Side-chain swaps in a minibinder against catabolite gene activator protein

A tyrosine offers its broad aromatic ring from a helix of catabolite gene activator protein, the target of this design. Further along that helix, charged residues give way to a hydrophobic patch of alanine, leucine and methionine, and nearby strands and another helical stretch complete the site.

Target sequence: MCKMLQIIQKLAPVSSREWERAEHLFHFRSYEDDGIIFSADDKPEEIHFLTQGIGRYFYIDSEGREKNKSLVQAGGAFASISTLVSGEASHFYTQAITPCQTAAINYRSLIMLSDENKNWALFLRRIYENLALKKERREAAFLMLSARQRYECFLAEFGEESRLIPLRQVAMYLGITDVSLSRIRKEMALI

The binder has 65 residues, forming three helices and a short C-terminal tail.

Starting binder sequence: MMTLLEKIKKAERELVEAMKENGASYEEVQYDLGVFFLAALEIVMEKADEGSEEVSEALDYILNP

The predicted pose of the binder on its target:
Amino acid sequence: MCKMLQIIQKLAPVSSREWERAEHLFHFRSYEDDGIIFSADDKPEEIHFLTQGIGRYFYIDSEGREKNKSLVQAGGAFASISTLVSGEASHFYTQAITPCQTAAINYRSLIMLSDENKNWALFLRRIYENLALKKERREAAFLMLSARQRYECFLAEFGEESRLIPLRQVAMYLGITDVSLSRIRKEMALI
Amino acid sequence: MMTLLEKIKKAERELVEAMKENGASYEEVQYDLGVFFLAALEIVMEKADEGSEEVSEALDYILNP
């Protein structure tokens, strides 16, 4: 079974037949580690579903410093929602951390599918709901949890793949310094 | 006049502060923020056909951490 169909079916009951009719709208791509999926100031018109690997969203400030926005594992997606809805340029970069595979679809094509088929409409709605709930989980964690507790949540969330993410990237994701993360890991007897 | 994003952020802060004053657990805050963000998403998506910069920045906040 195709990895993209498996991802879709976790969110909506799209049948294999319905997938076969829409499959030609999806563009399957591979990225080496550090590969850019789209850049700031681009107007990306596709949603890029991550089917394998780990990636990130990040900004580069006027002084050339990177600031991580989000980490993404298989089942997640890369998109500039403001571009897709309002035509504005992306304010951020998206990049592979490990080698990645993606399935990309033009947003208008996904809207056409959803207008014609209730299962695709449910899929699109569930994508939006999951993005909002991901935002909620990060907000709640920052408001209520210690840095150590946030690191524990990160380990539970990423499981075995957590080892593939450079610690500097993890520290940025948790909103702490490299030194603070190192201290937390030592206290937890992980180093 | 507050922008749509500023209204959303203000309501979010007021919700969290009220929950903390009432001794809410992490799980309770997580649940109520989930309800809040899904409701905010619905409201903002109703306005998305207008295509304004104000709507776009609110969508970015809700949907992109």

Every structure and outcome below comes from a computer model, so each is a plausible forecast that no experiment has checked. Each mutant carries one or more swaps in the binder and is compared with the baseline, meaning the best design so far.

1. What does Leu41Asn, in the binder's second helix, do to binding? Prediction: The swap is predicted to weaken binding greatly. Leu41 lies against the target's tyrosine, Tyr128, and with asparagine there the model cannot place the binder reliably. A short polar amide is probably a poor substitute for a hydrocarbon side chain covering an aromatic ring. The starting design remains the baseline.

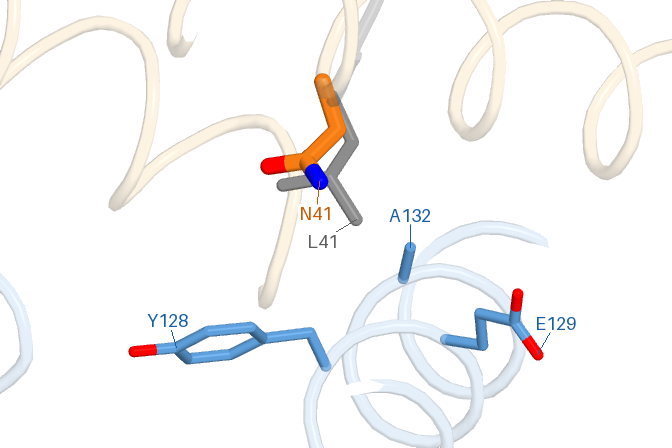
Leu41Asn is overlaid on the baseline pose, with the old side chain gray, the new one orange, and target Tyr128, Glu129 and Ala132 blue. These views use one predicted model apiece and draw its polar contacts as dashes; only those that persist from model to model count as bonds in the text.

2. How does Tyr26Asn/Phe37Lys/Asn64Asp fare? Prediction: Together these swaps are predicted to weaken binding sharply, and none is kept. In the baseline's second helix, Tyr26 covers target Ala140, Met144 and Leu145, while Phe37 rests on target Lys135 and Glu136. Asn64, in the tail, only grazes the target. The mutant has no dependable binding position. Losing two aromatic surfaces is a likely cause, although the three effects cannot be separated.

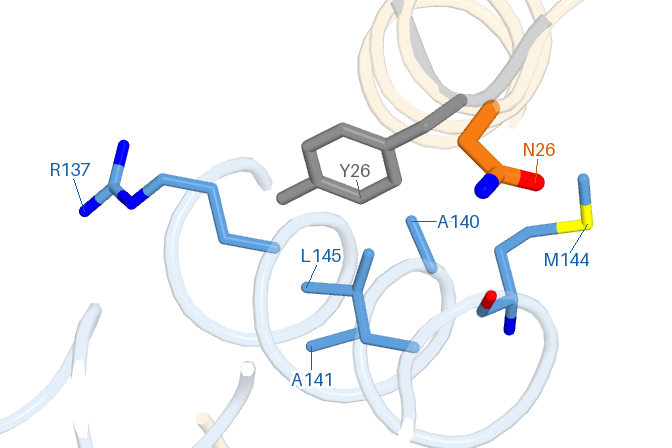
Tyr26Asn is overlaid on the baseline pose beside target Ala140, Met144 and Leu145.

3. What follows from Glu53Lys/Asn64Gln? Prediction: The pair is predicted to strengthen binding. Glu53, in the binder's third helix, sits near the like charge of target Glu88, and lysine removes that repulsion while making little contact itself. In the tail, Gln64 is one methylene longer than the loosely engaged asparagine. It hydrogen bonds to the backbone of target Ala79 and Ile81 and lies against target Ile81 and Phe92. Either swap could supply the gain, and both enter the baseline.

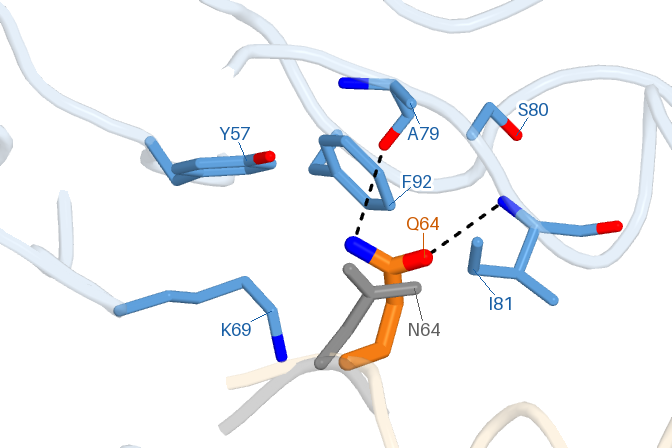
Asn64Gln is shown with target Tyr57, Ala79, Ile81 and Phe92.

4. What is the effect of Leu63Phe, in the binder's tail? Prediction: It is predicted to weaken binding by a wide margin, so leucine stays. Both side chains touch target Ile81, Tyr128, Leu131 and Ala132, but the surrounding contacts shift. Binder Met45 leaves target Tyr128 for Val85, binder Leu41 loses target Glu129, and binder Asp60 loses a hydrogen bond to the backbone of target Ser82. The ring may be too bulky for this spot, displacing the binder in a way that new contacts along its third helix do not repay.

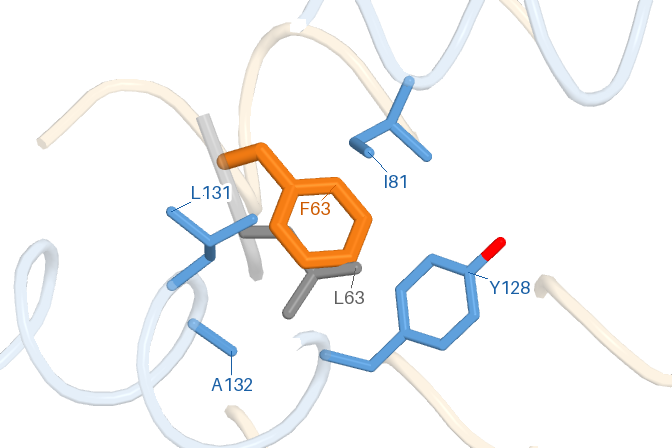
Leu63Phe is shown among target Ile81, Tyr128, Leu131 and Ala132.

5. How does binding respond to Ser56Ala, in the third helix? Prediction: Binding is predicted to strengthen. The baseline's serine hydrogen bonds to target Ser86, whereas alanine sits against target Ser82 and Val85. A hydrogen bond that competes with water may be worth little, and alanine suits both a helix and a neighboring valine. Binder Lys20 loses its contact with target Met144, but the mutant still becomes the baseline.

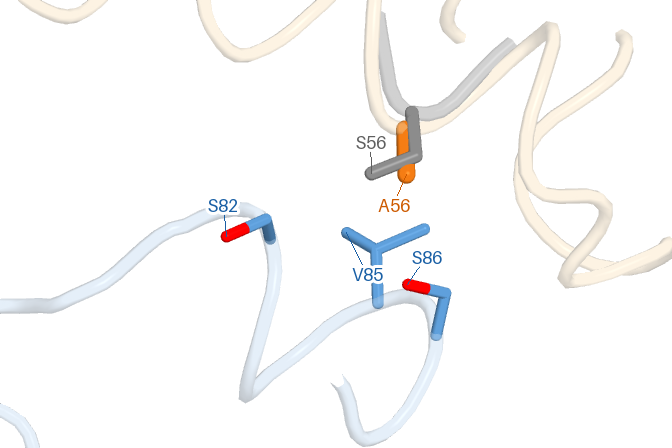
Ser56Ala is shown beside target Ser82, Val85 and Ser86.

6. What happens with Met45Trp, in the second helix? Prediction: This mutant is predicted to weaken binding. Methionine touches target Tyr128, and tryptophan keeps that contact while also reaching target Leu124. The contacts alone do not explain the loss, though a rigid indole may fit less comfortably than a flexible chain. Met45 is retained.

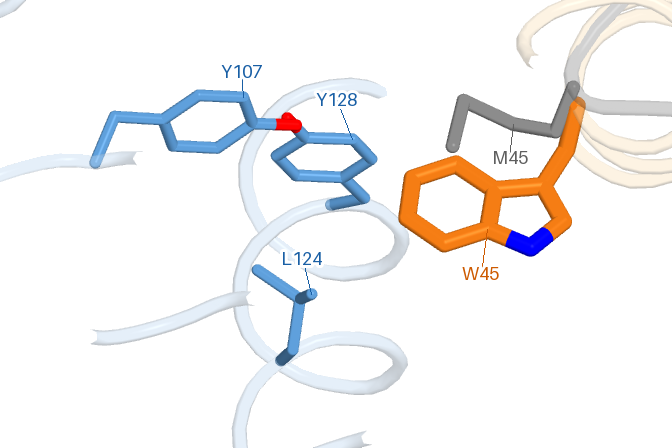
Met45Trp is shown with target Tyr107, Leu124 and Tyr128.

7. How does Tyr26Lys/Ile62Asp/Pro65His compare with the baseline? Prediction: The combination is predicted to weaken binding severely and is dropped. In the baseline, Tyr26 covers the target's hydrophobic patch around Met144, Ile62 at the end of the third helix touches target Ala132, and the terminal Pro65 meets target Lys69 and Ser70. The model finds no trustworthy arrangement for the mutant. Placing charges against nonpolar surfaces is a plausible cause, but no single swap can be blamed.

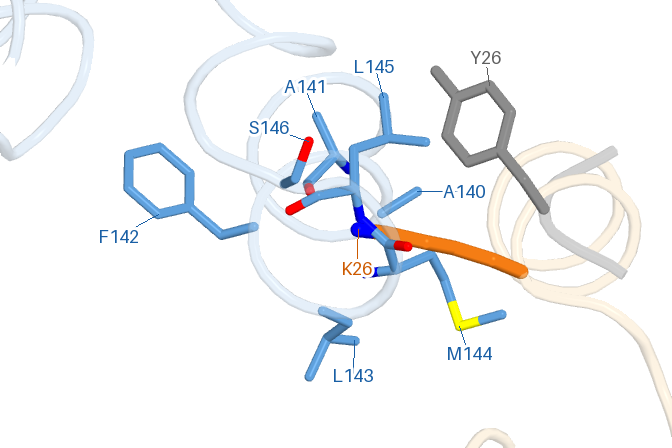
Tyr26Lys is overlaid on the baseline pose near target Ala140, Met144 and Leu145.

8. What does Gln30Arg, in the second helix, do? Prediction: Arginine is predicted to strengthen binding. Glutamine only brushes target Glu136, Arg137 and Ala140, while arginine lies along all three and forms a salt bridge with Glu136. Binder Phe37 also gains target Glu139, although binder Gln64 no longer rests on target Ile81. The longer reach and the charge pair seem to outweigh the nearby positive charge of target Arg137. Arg30 is carried forward.

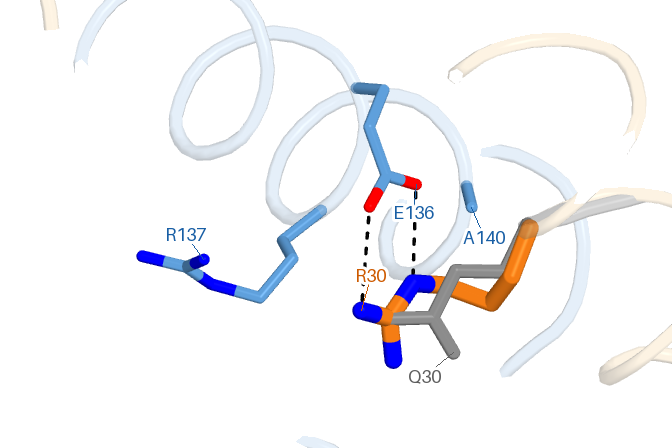
Gln30Arg is shown with target Glu136, Arg137 and Ala140.

9. What is the result of Glu17Lys/Glu28Asp/Pro65Phe? Prediction: These swaps are predicted to strengthen binding, and all three join the baseline. Positions 17 and 28, in the binder's first and second helices, make no lasting target contact before or after. Pro65 touches target Tyr57, Ser70 and Lys134. Phe65 nestles among target Tyr57, Ala79, Ile81 and Leu131, and its backbone hydrogen bonds to target Ser70 and Lys134. Next door, binder Gln64 gains a main-chain hydrogen bond with target Leu131. Filling this hydrophobic pocket is the likeliest explanation, though the swap at 65 is not tested alone.

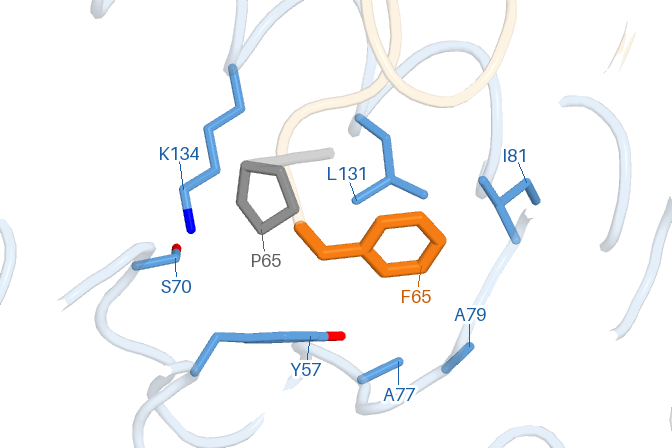
Pro65Phe is shown with target Tyr57, Ser70, Ala79, Ile81, Leu131 and Lys134.

10. How does Leu33Phe, in the second helix, affect binding? Prediction: Binding is predicted to stay about the same. Leucine rests on target Glu136, Glu139 and Ala140, and phenylalanine keeps these and adds target Leu143. There appears to be room for a ring here, with no clear reward for the extra contact. The baseline keeps Leu33.

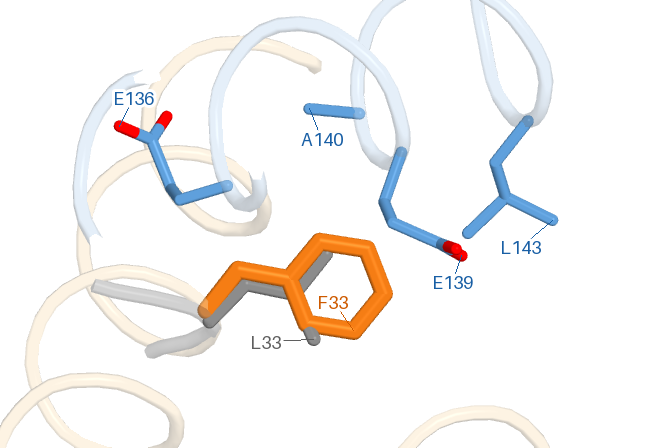
Leu33Phe is shown beside target Glu136, Glu139, Ala140 and Leu143.

11. What comes of Val16Pro, in the first helix? Prediction: Proline is predicted to weaken binding drastically. Valine touches target Leu143, whereas the mutant cannot be placed on the target with any certainty. Proline lacks the backbone amide hydrogen that a helix uses, so the damage may extend beyond that contact to the binder's own fold. Val16 stays.

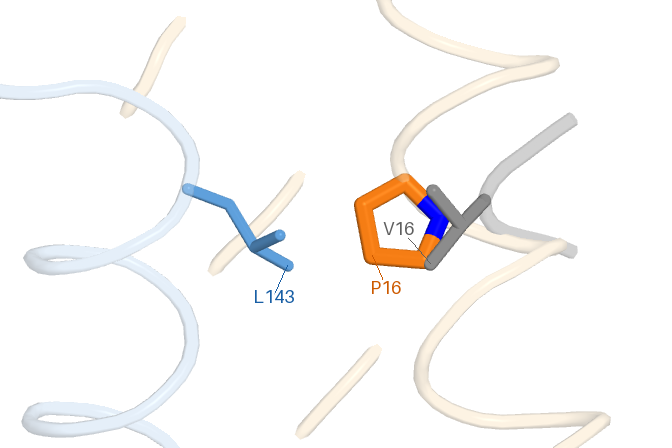
Val16Pro is shown with target Leu143.

12. What does Gln64Leu do in the tail? Prediction: The swap is predicted to leave binding essentially unchanged. Both residues lie against target Lys134, Lys135 and Arg138, and both make the main-chain hydrogen bond with target Leu131. Binder Phe65 additionally touches target Ala77. With the tail in its present arrangement, the side-chain amide of glutamine seems dispensable. Leucine offers no clear advantage, so Gln64 remains.

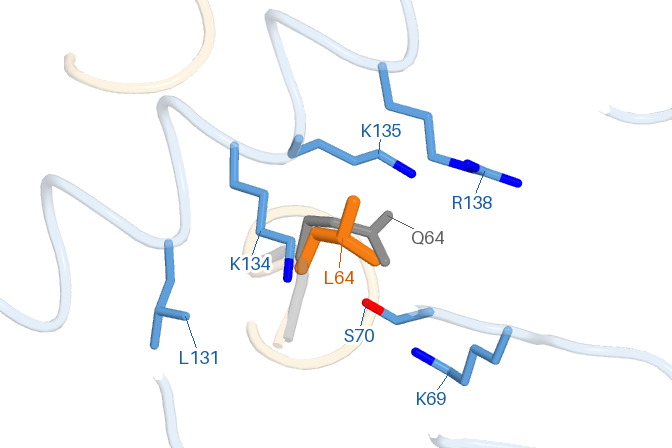
Gln64Leu is shown with target Leu131, Lys134, Lys135 and Arg138.

13. How does Gly34Leu/Ser52Glu fare? Prediction: The pair is predicted to weaken binding greatly and is discarded. Gly34, in the binder's second helix, makes only glancing contact with target Leu133 and Glu136, as does Ser52, in a binder loop, with target Val85 and Ser86. No reliable complex emerges for the mutant. Leucine may not fit where glycine lets the helices approach, or glutamate may be unwelcome near target Val85 and Glu88. Light contact need not mean spare room.

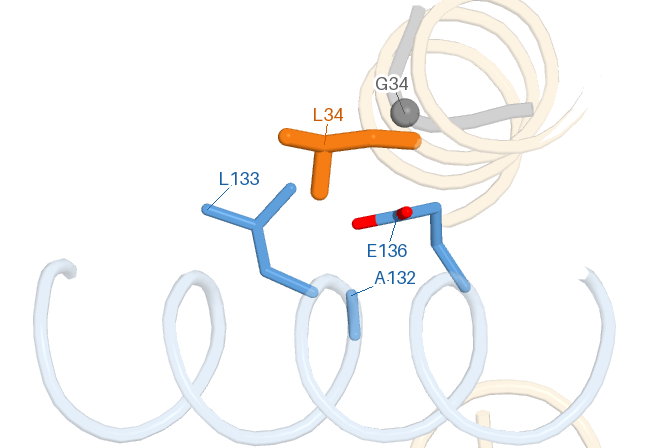
Gly34Leu is overlaid on the baseline pose beside target Ala132, Leu133 and Glu136.

14. What is the effect of Phe65Met, at the binder's C-terminus? Prediction: Little change in binding is predicted. Methionine reaches the same target residues, Tyr57, Ala79, Ile81 and Leu131, and keeps the backbone hydrogen bonds to target Ser70 and Lys134. This suggests that the pocket accepts a large hydrophobic side chain whether or not it is aromatic. Phe65 stays in the baseline.

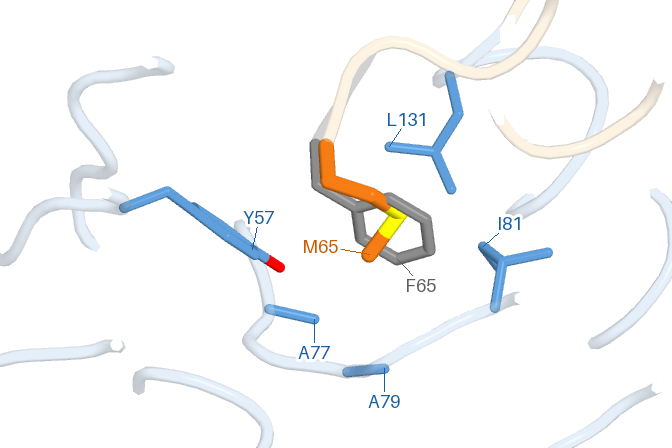
Phe65Met is shown among target Tyr57, Ala77, Ala79, Ile81 and Leu131.

15. What happens with Leu41Phe, in the second helix? Prediction: Phenylalanine is predicted to weaken binding sharply, and leucine is kept. Leu41 touches target Tyr128 and Glu129, whereas the ring touches only Tyr128. That difference hardly accounts for so large an effect. Since asparagine also fares badly here, the position probably needs leucine's shape as well as its hydrophobic character.

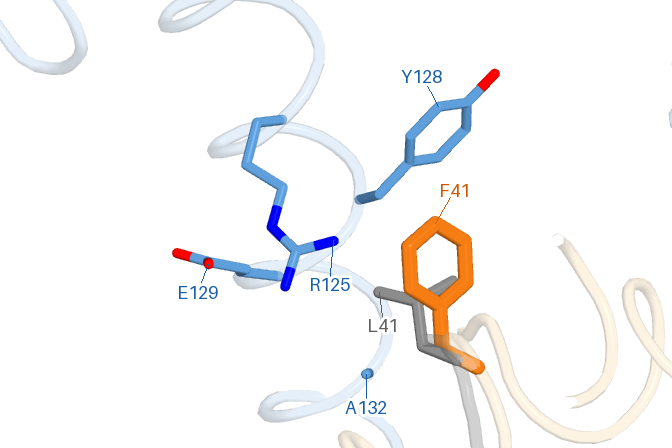
Leu41Phe is shown with target Arg125, Tyr128, Glu129 and Ala132.

16. How does binding respond to Arg30Lys/Gln64His/Phe65Pro? Prediction: Binding is predicted to weaken severely. Lys30 retains only target Ala140, losing arginine's salt bridge with target Glu136. In the tail, His64 moves in against target Tyr57, Ile81 and Phe92 and hydrogen bonds to the backbone of target Ala79 and Ile81. Pro65 lies on target Lys135 and Arg138, away from the pocket that phenylalanine fills. Both the lost charge pair and the rearranged tail may contribute, and the baseline stands.

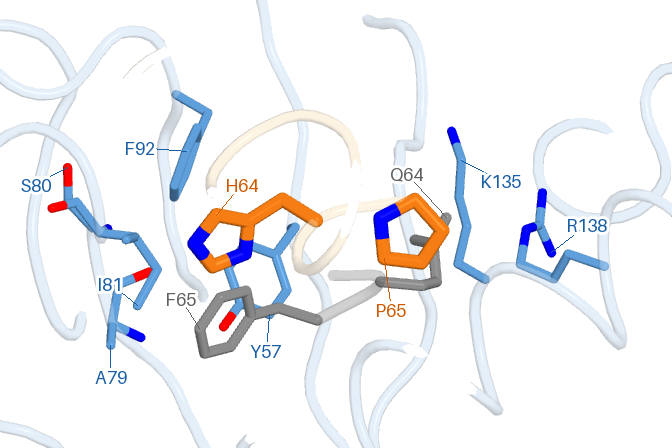
Gln64His and Phe65Pro are shown with target Tyr57, Ala79, Ile81, Phe92, Lys135 and Arg138.

17. What follows from Arg30Lys/Lys53Arg? Prediction: This exchange is predicted to weaken binding and is not adopted. In the current baseline, Lys53 forms a salt bridge with target Glu88, and Arg53 does the same. Lys30 again touches only target Ala140, giving up target Glu136 and Arg137. The contacts therefore point to position 30, where positive charge alone seems insufficient, although the two swaps are not tested separately.

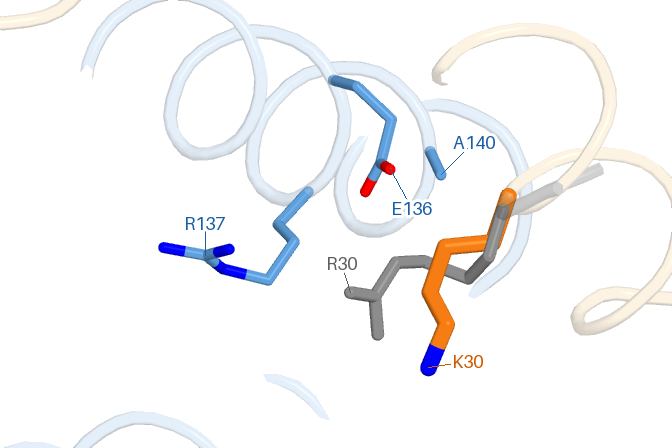
Arg30Lys is shown beside target Glu136, Arg137 and Ala140.

18. What does Ser25Tyr, in the loop before the second helix, do? Prediction: It is predicted to weaken binding by a large margin. Serine just skims target Met144, and with tyrosine the model settles on no convincing placement. The ring may crowd the interface, or serine may be needed to cap the start of the helix, but the contacts cannot decide between these. Ser25 is retained.

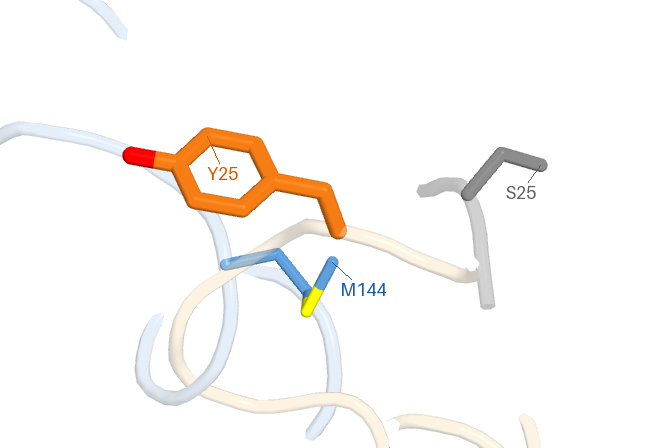
Ser25Tyr is overlaid on the baseline pose next to target Met144.

The best design overall is mutant 9, which carries Glu17Lys/Glu28Asp/Gln30Arg/Glu53Lys/Ser56Ala/Asn64Gln/Pro65Phe relative to the start. Together these swaps are predicted to strengthen binding greatly, and the interface is modelled with confidence.

Final binder sequence: MMTLLEKIKKAERELVKAMKENGASYEDVRYDLGVFFLAALEIVMEKADEGSKEVAEALDYILQF

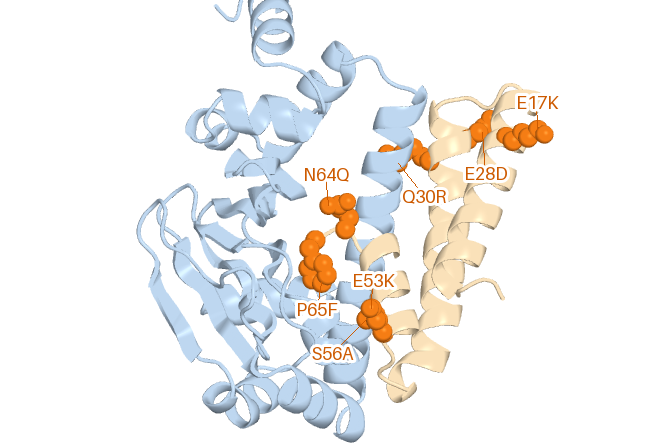
The whole final complex shows the target in pale blue and the binder in pale orange, with side chains that differ from the start as orange spheres.

Against this target, the predictions favor a binder helix that lays a mostly hydrophobic face along the target from Tyr128 to Leu145. Binder Leu41 and Met45 cover target Tyr128, binder Phe37 and Leu33 lie along the middle, and binder Tyr26 and Val29 meet the patch at target Ala140 and Met144. Binder position 33 accepts leucine or phenylalanine, while position 30 does best with an arginine that reaches target Glu136. On the binder's third helix, the favored design has alanine at 56 against target Val85 and a positive side chain at 53 facing target Glu88. In the tail, it has leucine at 63, glutamine or leucine at 64, and phenylalanine or methionine at 65 to fill the pocket formed by target Tyr57, Ala79, Ile81 and Leu131.

The predictions disfavor aromatic replacements at binder positions 25, 41, 45 and 63, a small polar residue at 41, and proline at 16. Less certainly, because those swaps come in groups, they also argue against polar or charged residues at 26, 37 and 62, lysine at 30, glutamate at 52, and bulk in place of Gly34.